Interviewer: The target is a PABS domain-containing protein from Actinomycetes: MARKRNTSPDITNANPVAGTYEGDYSLIELQPDFYTTDGWLISVNGVPSSHIVLGEPRALVFEYMRWIATGTRAFTDEFLDTDKLRITHLGGGACTMARYFADIYPQSRNTVVELDGELARLAREWFDIPRAPRVKIRVDDARVVAEAFTPASRDIIIRDAFAGAVTPENLTTVEFFEHCHRGLAPGGLYVSNCGDHSDLRGAKSELAGMMEVFDHVAVIADPPMLKGRRYGNIILFGSDRELFDAHSPQTAAITRELLSGGVPAHYKDEEWVRRFASGAHPRRDEMVTE

The starting minibinder is: DEVEEELDKLEKEFNKAWEALQKILAALMSRARKLRREAKASGSSEVEKELEAVKKEIKKVIREMIKLRKDYYESVAEILRRRR

A model of the two together, with the target as the first chain:
Amino acid sequence: MARKRNTSPDITNANPVAGTYEGDYSLIELQPDFYTTDGWLISVNGVPSSHIVLGEPRALVFEYMRWIATGTRAFTDEFLDTDKLRITHLGGGACTMARYFADIYPQSRNTVVELDGELARLAREWFDIPRAPRVKIRVDDARVVAEAFTPASRDIIIRDAFAGAVTPENLTTVEFFEHCHRGLAPGGLYVSNCGDHSDLRGAKSELAGMMEVFDHVAVIADPPMLKGRRYGNIILFGSDRELFDAHSPQTAAITRELLSGGVPAHYKDEEWVRRFASGAHPRRDEMVTE
Amino acid sequence: DEVEEELDKLEKEFNKAWEALQKILAALMSRARKLRREAKASGSSEVEKELEAVKKEIKKVIREMIKLRKDYYESVAEILRRRR
Repeated sequence: MARKRNTSPDITNANPVAGTYEGDYSLIELQPDFYTTDGWLISVNGVPSSHIVLGEPRALVFEYMRWIATGTRAFTDEFLDTDKLRITHLGGGACTMARYFADIYPQSRNTVVELDGELARLAREWFDIPRAPRVKIRVDDARVVAEAFTPASRDIIIRDAFAGAVTPENLTTVEFFEHCHRGLAPGGLYVSNCGDHSDLRGAKSELAGMMEVFDHVAVIADPPMLKGRRYGNIILFGSDRELFDAHSPQTAAITRELLSGGVPAHYKDEEWVRRFASGAHPRRDEMVTE
Repeated sequence: DEVEEELDKLEKEFNKAWEALQKILAALMSRARKLRREAKASGSSEVEKELEAVKKEIKKVIREMIKLRKDYYESVAEILRRRR
């Protein structure tokens, strides 16, 4: 049931104010969304980065967020205990995805790791974000948090961290994926939002690194992006649990949901992904010069 | 016609300057991330001092971006007022 603005405790505490803000590390901008009542667009360093519709935690306006949601829900509903679900978000400091998962899995505990403490503070002030433990915000560096993961302490890890249009390099290495793998409970899920250019080298390198660490991989993206015809988002999935093959009923359900979105995306199973990334070289920490 | 050409030139100059500032900010943020990790690992006061200097540079770049956009919009508004 959709909530009216200002009729629930969560909504009555929300106070978005359009403007430009000096973050601790970023230029932060909040603008109303002209096309969506109670919709708000968050831009970081001049790049549209997130979107919130007040009172509608399940409204995901950005296509790549719908792709994360579709793939993650299909896996979670099939394999994980939604009454004890622990999700860590590396990046995504406006908390759109954490707010989404907290609503569809009311017993879930979401931790958002955000480097910019001012962005974290503003997000709480602006939006109807559930309080801890449903959504906990930790102001810290995503790589440092991953290095410190207690073994088997979360069920899902979602990387949605960008510096501008580019993922920080130390979040794309085999060593980073190893830290995530250690932090996941057996059969848990790793998910990342990968932004890439037309040559696809970044996505293929990340998949190569993931395939060294996780037994199984899959991808969601739109077909022109996977053919290298434009910049876009590619959602990468990794797990030690088998992911859905191309002919499974779960893949059919994923496909139907993806086709109903604004941009029809495709789920690509492990067989396709291994061919797509064939010959790619993973990135390692020793190659990161920053 | 002349107004459109002037606006196009102004926009192109703005986009170039803006993109340059975005690149500088990304590089400073990358350096700040590295220094933050080194400071936590070592507790070095020299590293913490360098981190604070980089944070100050980040703030300066952010303020420059705000000013650049404000100046751009004011220039656009002035050109459009002269059209009348």

Designer: Every structure and every effect on binding here is computed rather than measured.

Interviewer: The binder's Lys34, on its first helix, rests against the target's Glu290. What does K34R do to binding?

Designer: Nothing notable; predicted binding holds steady. Arginine keeps the contact and adds a hydrogen bond to that glutamate's backbone, apparently to little benefit.

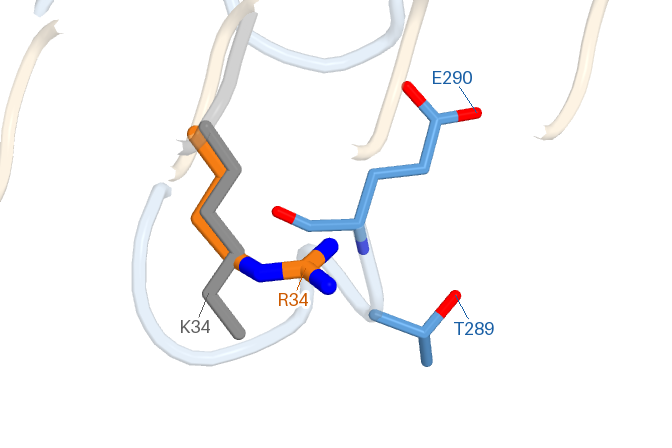
K34R near the target's Glu290, with the old side chain gray, the new one orange and target residues blue. Dashes in these pictures mark polar contacts in a single prediction; the text follows the consensus of the predictions, so the two can differ.

Interviewer: The binder's Arg37 packs against Val144 in a target helix. Is binding lower or higher after R37Y?

Designer: Lower, in the prediction. Tyrosine meets the target's Arg143 instead, and the binder's Arg33 leaves the target's Leu115. A flexible, positive side chain probably suits the acidic surroundings better.

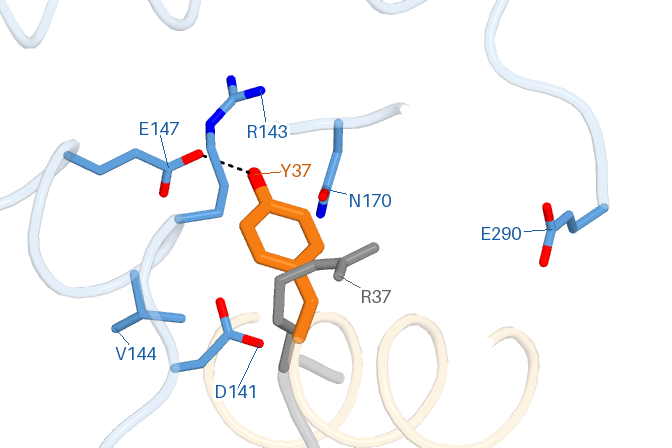
R37Y with the target's Arg143 and Val144.

Interviewer: On the binder's second helix, Lys59 hydrogen-bonds to the backbone of the target's Gly23. I'm worried K59Q might wreck binding. Should I be?

Designer: Yes, binding is predicted to worsen sharply. No reliable bound arrangement emerges, so new contacts are unknown. Lysine's charge may matter beside the target's Glu22 and Asp24.

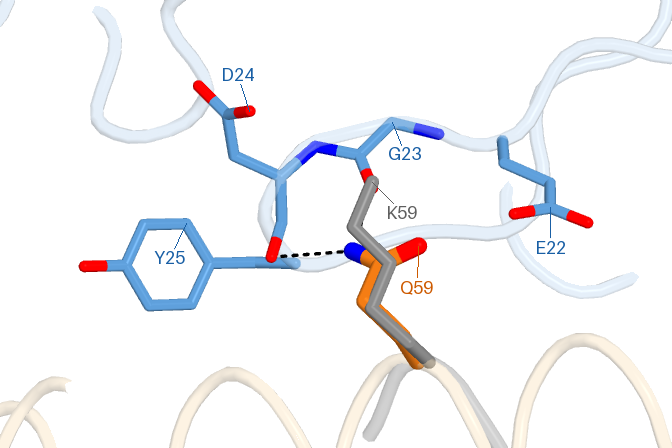
K59Q with the target's Glu22, Gly23 and Asp24.

Interviewer: The binder's Arg63 forms a salt bridge with the target's Glu22. What does R63Q do?

Designer: It weakens predicted binding. Glutamine still touches the glutamate, but its neutral hydrogen bond seems a poor substitute for the charge pair.

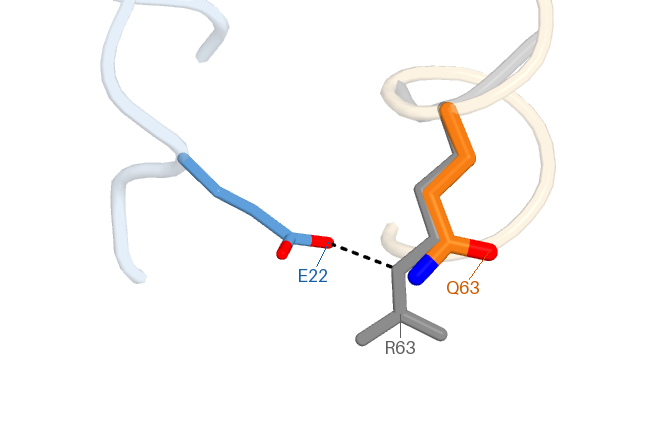
R63Q with the target's Glu22.

Interviewer: The binder's Arg36 touches the target's Leu115 and forms a salt bridge with its Asp140. Is binding lower or higher after R36Y?

Designer: Higher, as modelled. Tyrosine lies against the target's Leu115, Asp140 and Asp141, and hydrogen-bonds to Asp140. That broader packing probably outweighs losing the salt bridge, plus another between the binder's Arg33 and the target's Asp141. This candidate becomes the running best.

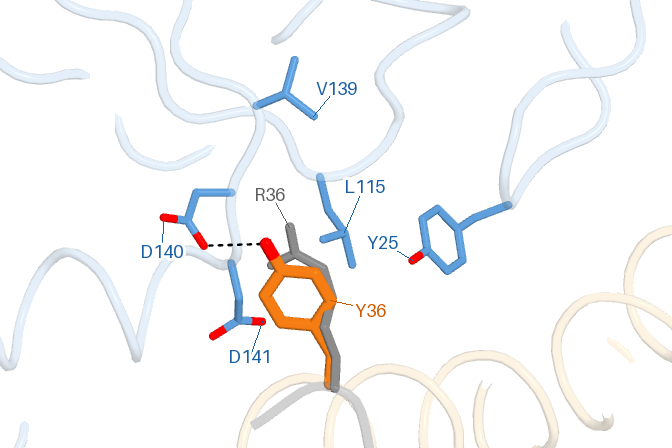
R36Y with the target's Leu115, Asp140 and Asp141.

Interviewer: In that design, the binder's Lys34 touches the target's Glu290 and hydrogen-bonds to its backbone. Should I worry about K34R here?

Designer: No, it seems to leave predicted binding alone. Arginine forms a salt bridge with Glu290, but that residue ends the target chain and may be too mobile to offer much.

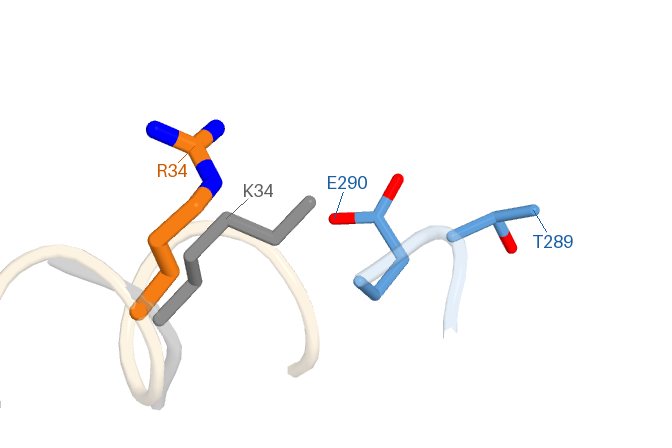
K34R with the target's Thr289 and Glu290.

Interviewer: The binder's Leu25 touches the target's Asn45, and its Arg63 still pairs with the target's Glu22. What does L25F+R63Q do?

Designer: It greatly weakens predicted binding. Phenylalanine contacts the target's Tyr25 and Asn45, and glutamine hydrogen-bonds to Glu22, but the binder's Trp18, Gln22 and Ala32 each lose a contact. The ring may crowd its neighbours, though R63Q already hurt alone, so I can't divide the blame.

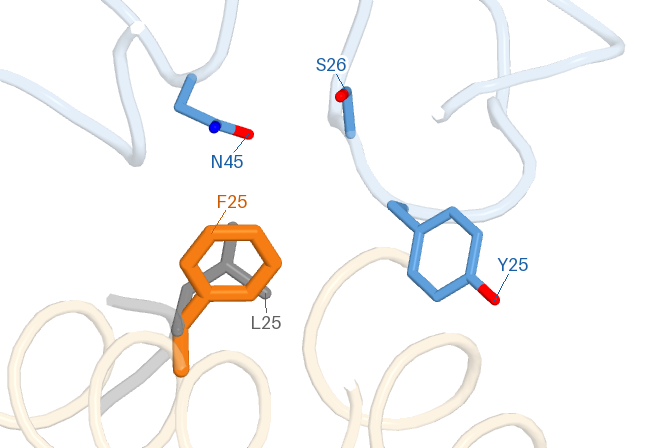
L25F with the target's Tyr25 and Asn45.

Interviewer: Back to the binder's Lys34, against the target's Glu290. Is binding lower or higher after K34Y?

Designer: Neither; the prediction is essentially the same. Tyrosine keeps the packing without the hydrogen bond, suggesting that positive charge is dispensable here.

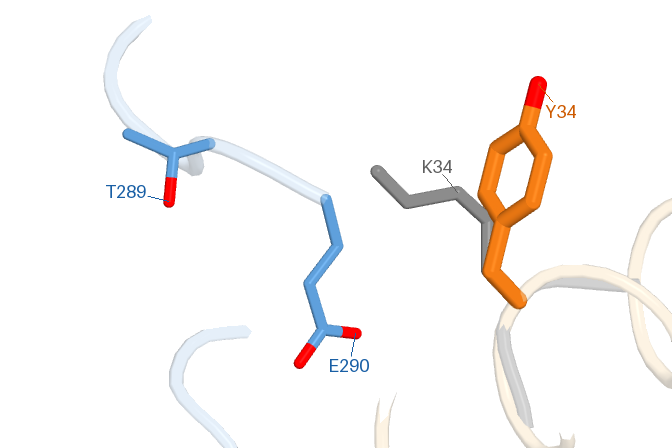
K34Y with the target's Thr289 and Glu290.

Interviewer: The binder's Ala32 sits against Tyr25 in a target loop. Could A32D wreck binding?

Designer: No, predicted binding hardly moves. Aspartate hydrogen-bonds to that tyrosine, as does the binder's Arg33, which also regains its salt bridge to the target's Asp141. Some contacts with the target's Asn45 and Glu290 disappear, so gains and losses may cancel.

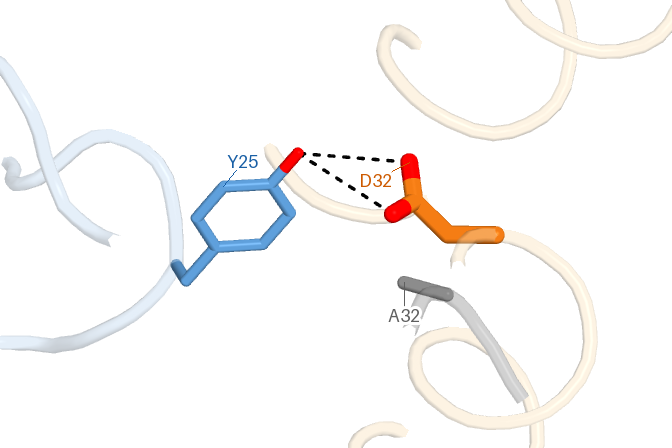
A32D with the target's Tyr25.

Interviewer: The binder's Arg69 forms a salt bridge with Glu29 on a target strand. What does R69N do?

Designer: It weakens predicted binding. Asparagine, probably too short, makes no lasting contact, and the binder's Lys59 loses its hydrogen bond to the target's Gly23.

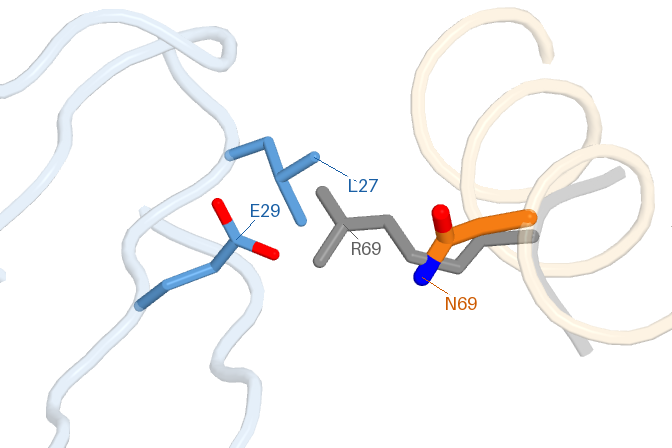
R69N with the target's Leu27 and Glu29.

Interviewer: The binder's Arg33 packs against the target's Leu115 and Pro168, and its Ile58 against the target's Tyr25. Is binding lower or higher after R33L+I58W?

Designer: Far lower, by prediction, with no trustworthy placement of the binder. Leucine gives up reach and charge, while tryptophan may be too bulky. Either or both could be responsible.

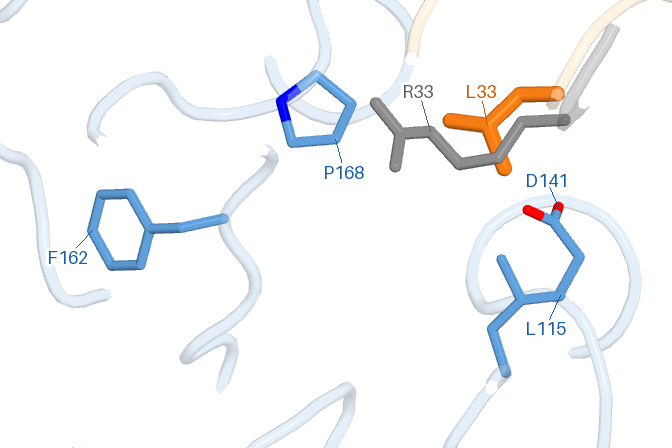
R33L with the target's Leu115 and Pro168.

Interviewer: Should I worry about K34M, where the binder's lysine meets the target's Glu290?

Designer: No, modelled binding stays level. Methionine keeps only the packing, which again suggests a tolerant position.

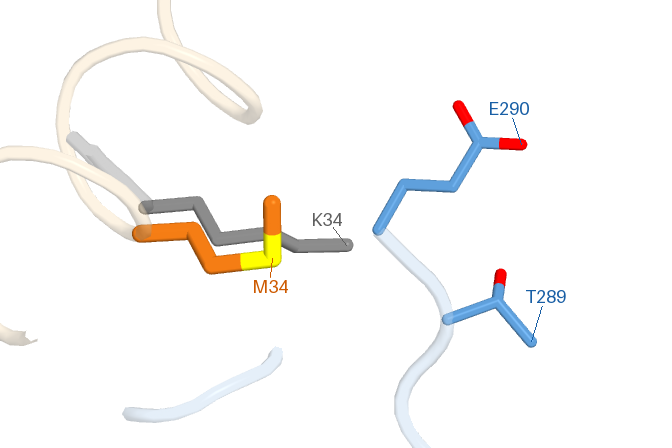
K34M with the target's Thr289 and Glu290.

Interviewer: The binder's Gln22 hydrogen-bonds to the backbone of the target's Asn45, and its Ile62 touches the target's Ser26 and Leu27. What does Q22E+I62A do?

Designer: It strengthens predicted binding, and becomes the running best. The new glutamate has no stable partner, while alanine touches the target's Leu27 and Asn45. The binder's Lys59 takes over from Arg63 in the salt bridge to the target's Glu22, and both now touch Leu27. A smaller side chain may let the helix settle differently, but neither mutation appears alone, so neither gets the credit.

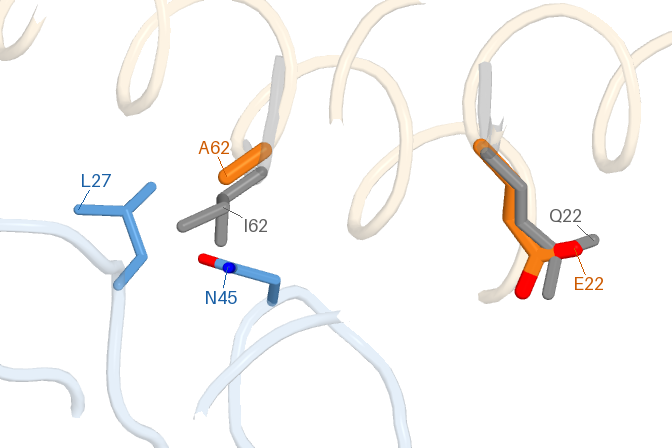
Q22E+I62A with the target's Leu27 and Asn45, the old binder laid onto the new pose.

Interviewer: The binder's Trp18 rests on the target's Gly46, and its Lys59 now engages the target's Glu22, Gly23 and Leu27. Is binding lower or higher after W18Y+K59N?

Designer: Lower, as computed. Both smaller residues only graze the target, and the binder's Ser30 and Ile58 lose contacts, although its Arg63 regains the salt bridge. Losing lysine fits the earlier K59Q result, but W18Y may contribute.

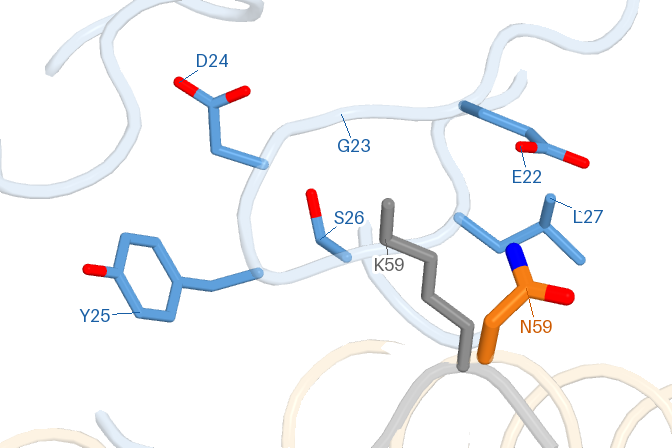
K59N with the target's Glu22, Gly23 and Leu27.

Interviewer: The binder's Lys55 lies against the target's Tyr25, while its Arg83 has no regular contact. Might K55R+R83A wreck binding?

Designer: No, it is expected to leave binding alone. The new arginine keeps the tyrosine contact and hydrogen-bonds to the backbone of the target's Asp24, while alanine stays clear. The binder's Arg63 regains its salt bridge and Ser30 loses its hydrogen bond, perhaps an even trade.

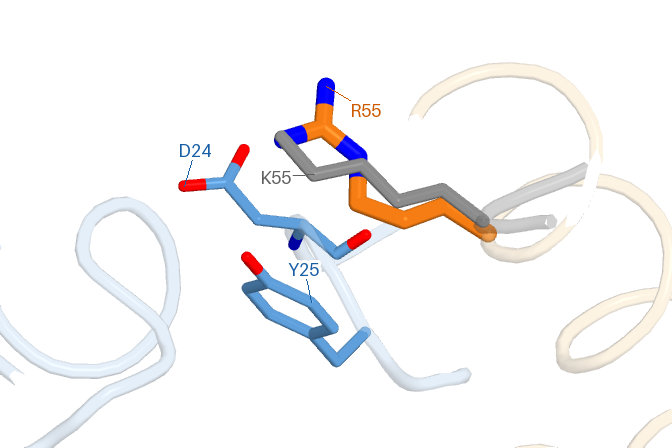
K55R with the target's Asp24 and Tyr25.

Interviewer: What does A27P+K55R do? The binder's Ala27 has no steady partner, and its Lys55 touches the target's Tyr25.

Designer: Nothing notable in the prediction. Arginine makes the same contacts as in the previous candidate, and proline makes none. The binder's Leu25 and Ile58 lose packing, while its Arg37 reaches the target's Asp141. Proline usually strains a helix, and the contacts don't explain why it is tolerated.

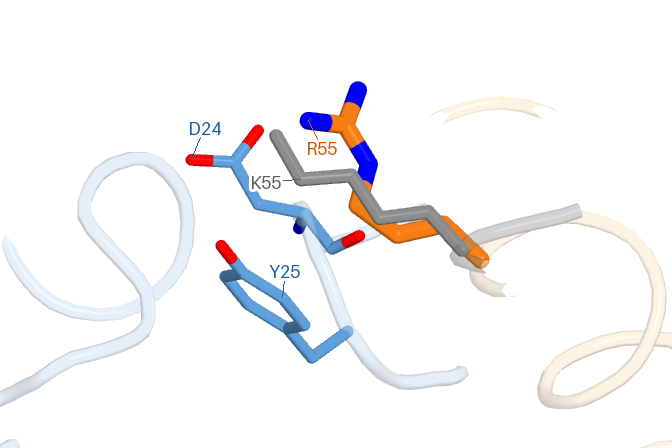
K55R with the target's Asp24 and Tyr25.

Interviewer: The binder's Glu52 also lacks a steady partner. With Lys55 still on the target's Tyr25, is binding lower or higher after E52N+K55R?

Designer: Neither; predicted binding is essentially the same. Asparagine stays off the interface, while arginine touches the target's Asp24 and hydrogen-bonds to its Tyr25. Lysine and arginine seem interchangeable here.

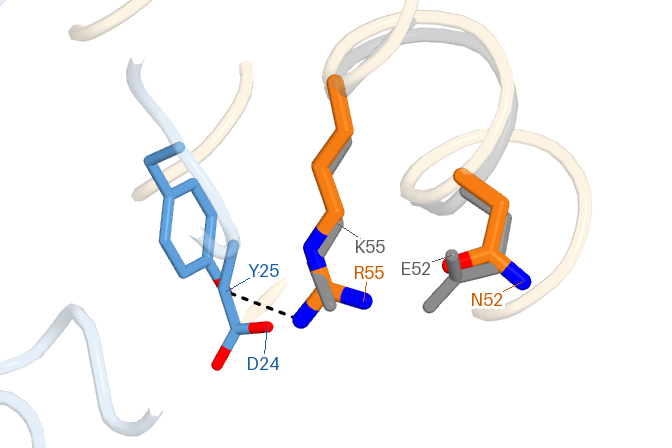
E52N+K55R with the target's Asp24 and Tyr25.

Interviewer: Which design comes out best overall?

Designer: The one carrying Q22E+R36Y+I62A, with a confidently modelled interface and far better predicted binding than the start: DEVEEELDKLEKEFNKAWEALEKILAALMSRARKLYREAKASGSSEVEKELEAVKKEIKKVAREMIKLRKDYYESVAEILRRRR

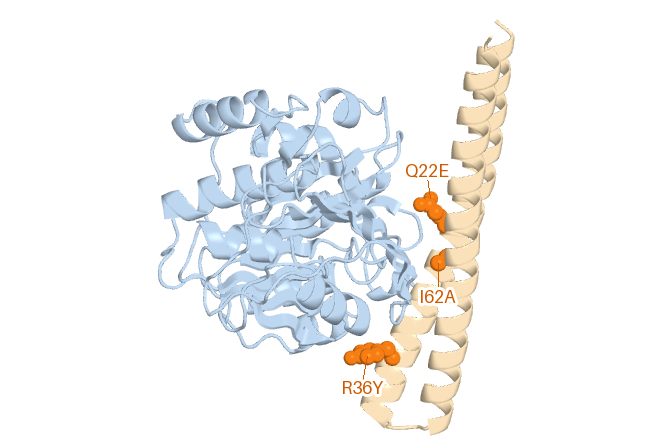
The final complex, with the target pale blue, the binder pale orange and the changed side chains as orange spheres.

Interviewer: What does this target want from a binder?

Designer: On the binder's first helix, the predictions favor tyrosine at position 36, combining packing and a hydrogen bond at the target's Leu115, Asp140 and Asp141. They favor arginine over tyrosine at 37, while 34 accepts varied side chains.

On the second helix, they favor long, positive residues facing the target's acidic strand and loop: lysine at 59 and arginine at 69. Arginine also beats glutamine at 63, at least while it pairs with the target's Glu22. Alanine at 62, against the target's Leu27, is favored together with glutamate at binder position 22.

The binder's Met29, Ala32, Lys55 and Ile58 surround the target's Tyr25. Be wary of added bulk nearby at 25 or 58, and of replacing the binder's Arg33 or Trp18, though that evidence comes only from paired mutations. Above all, the predictions argue against trading the second helix's target-facing positive residues for shorter, neutral ones.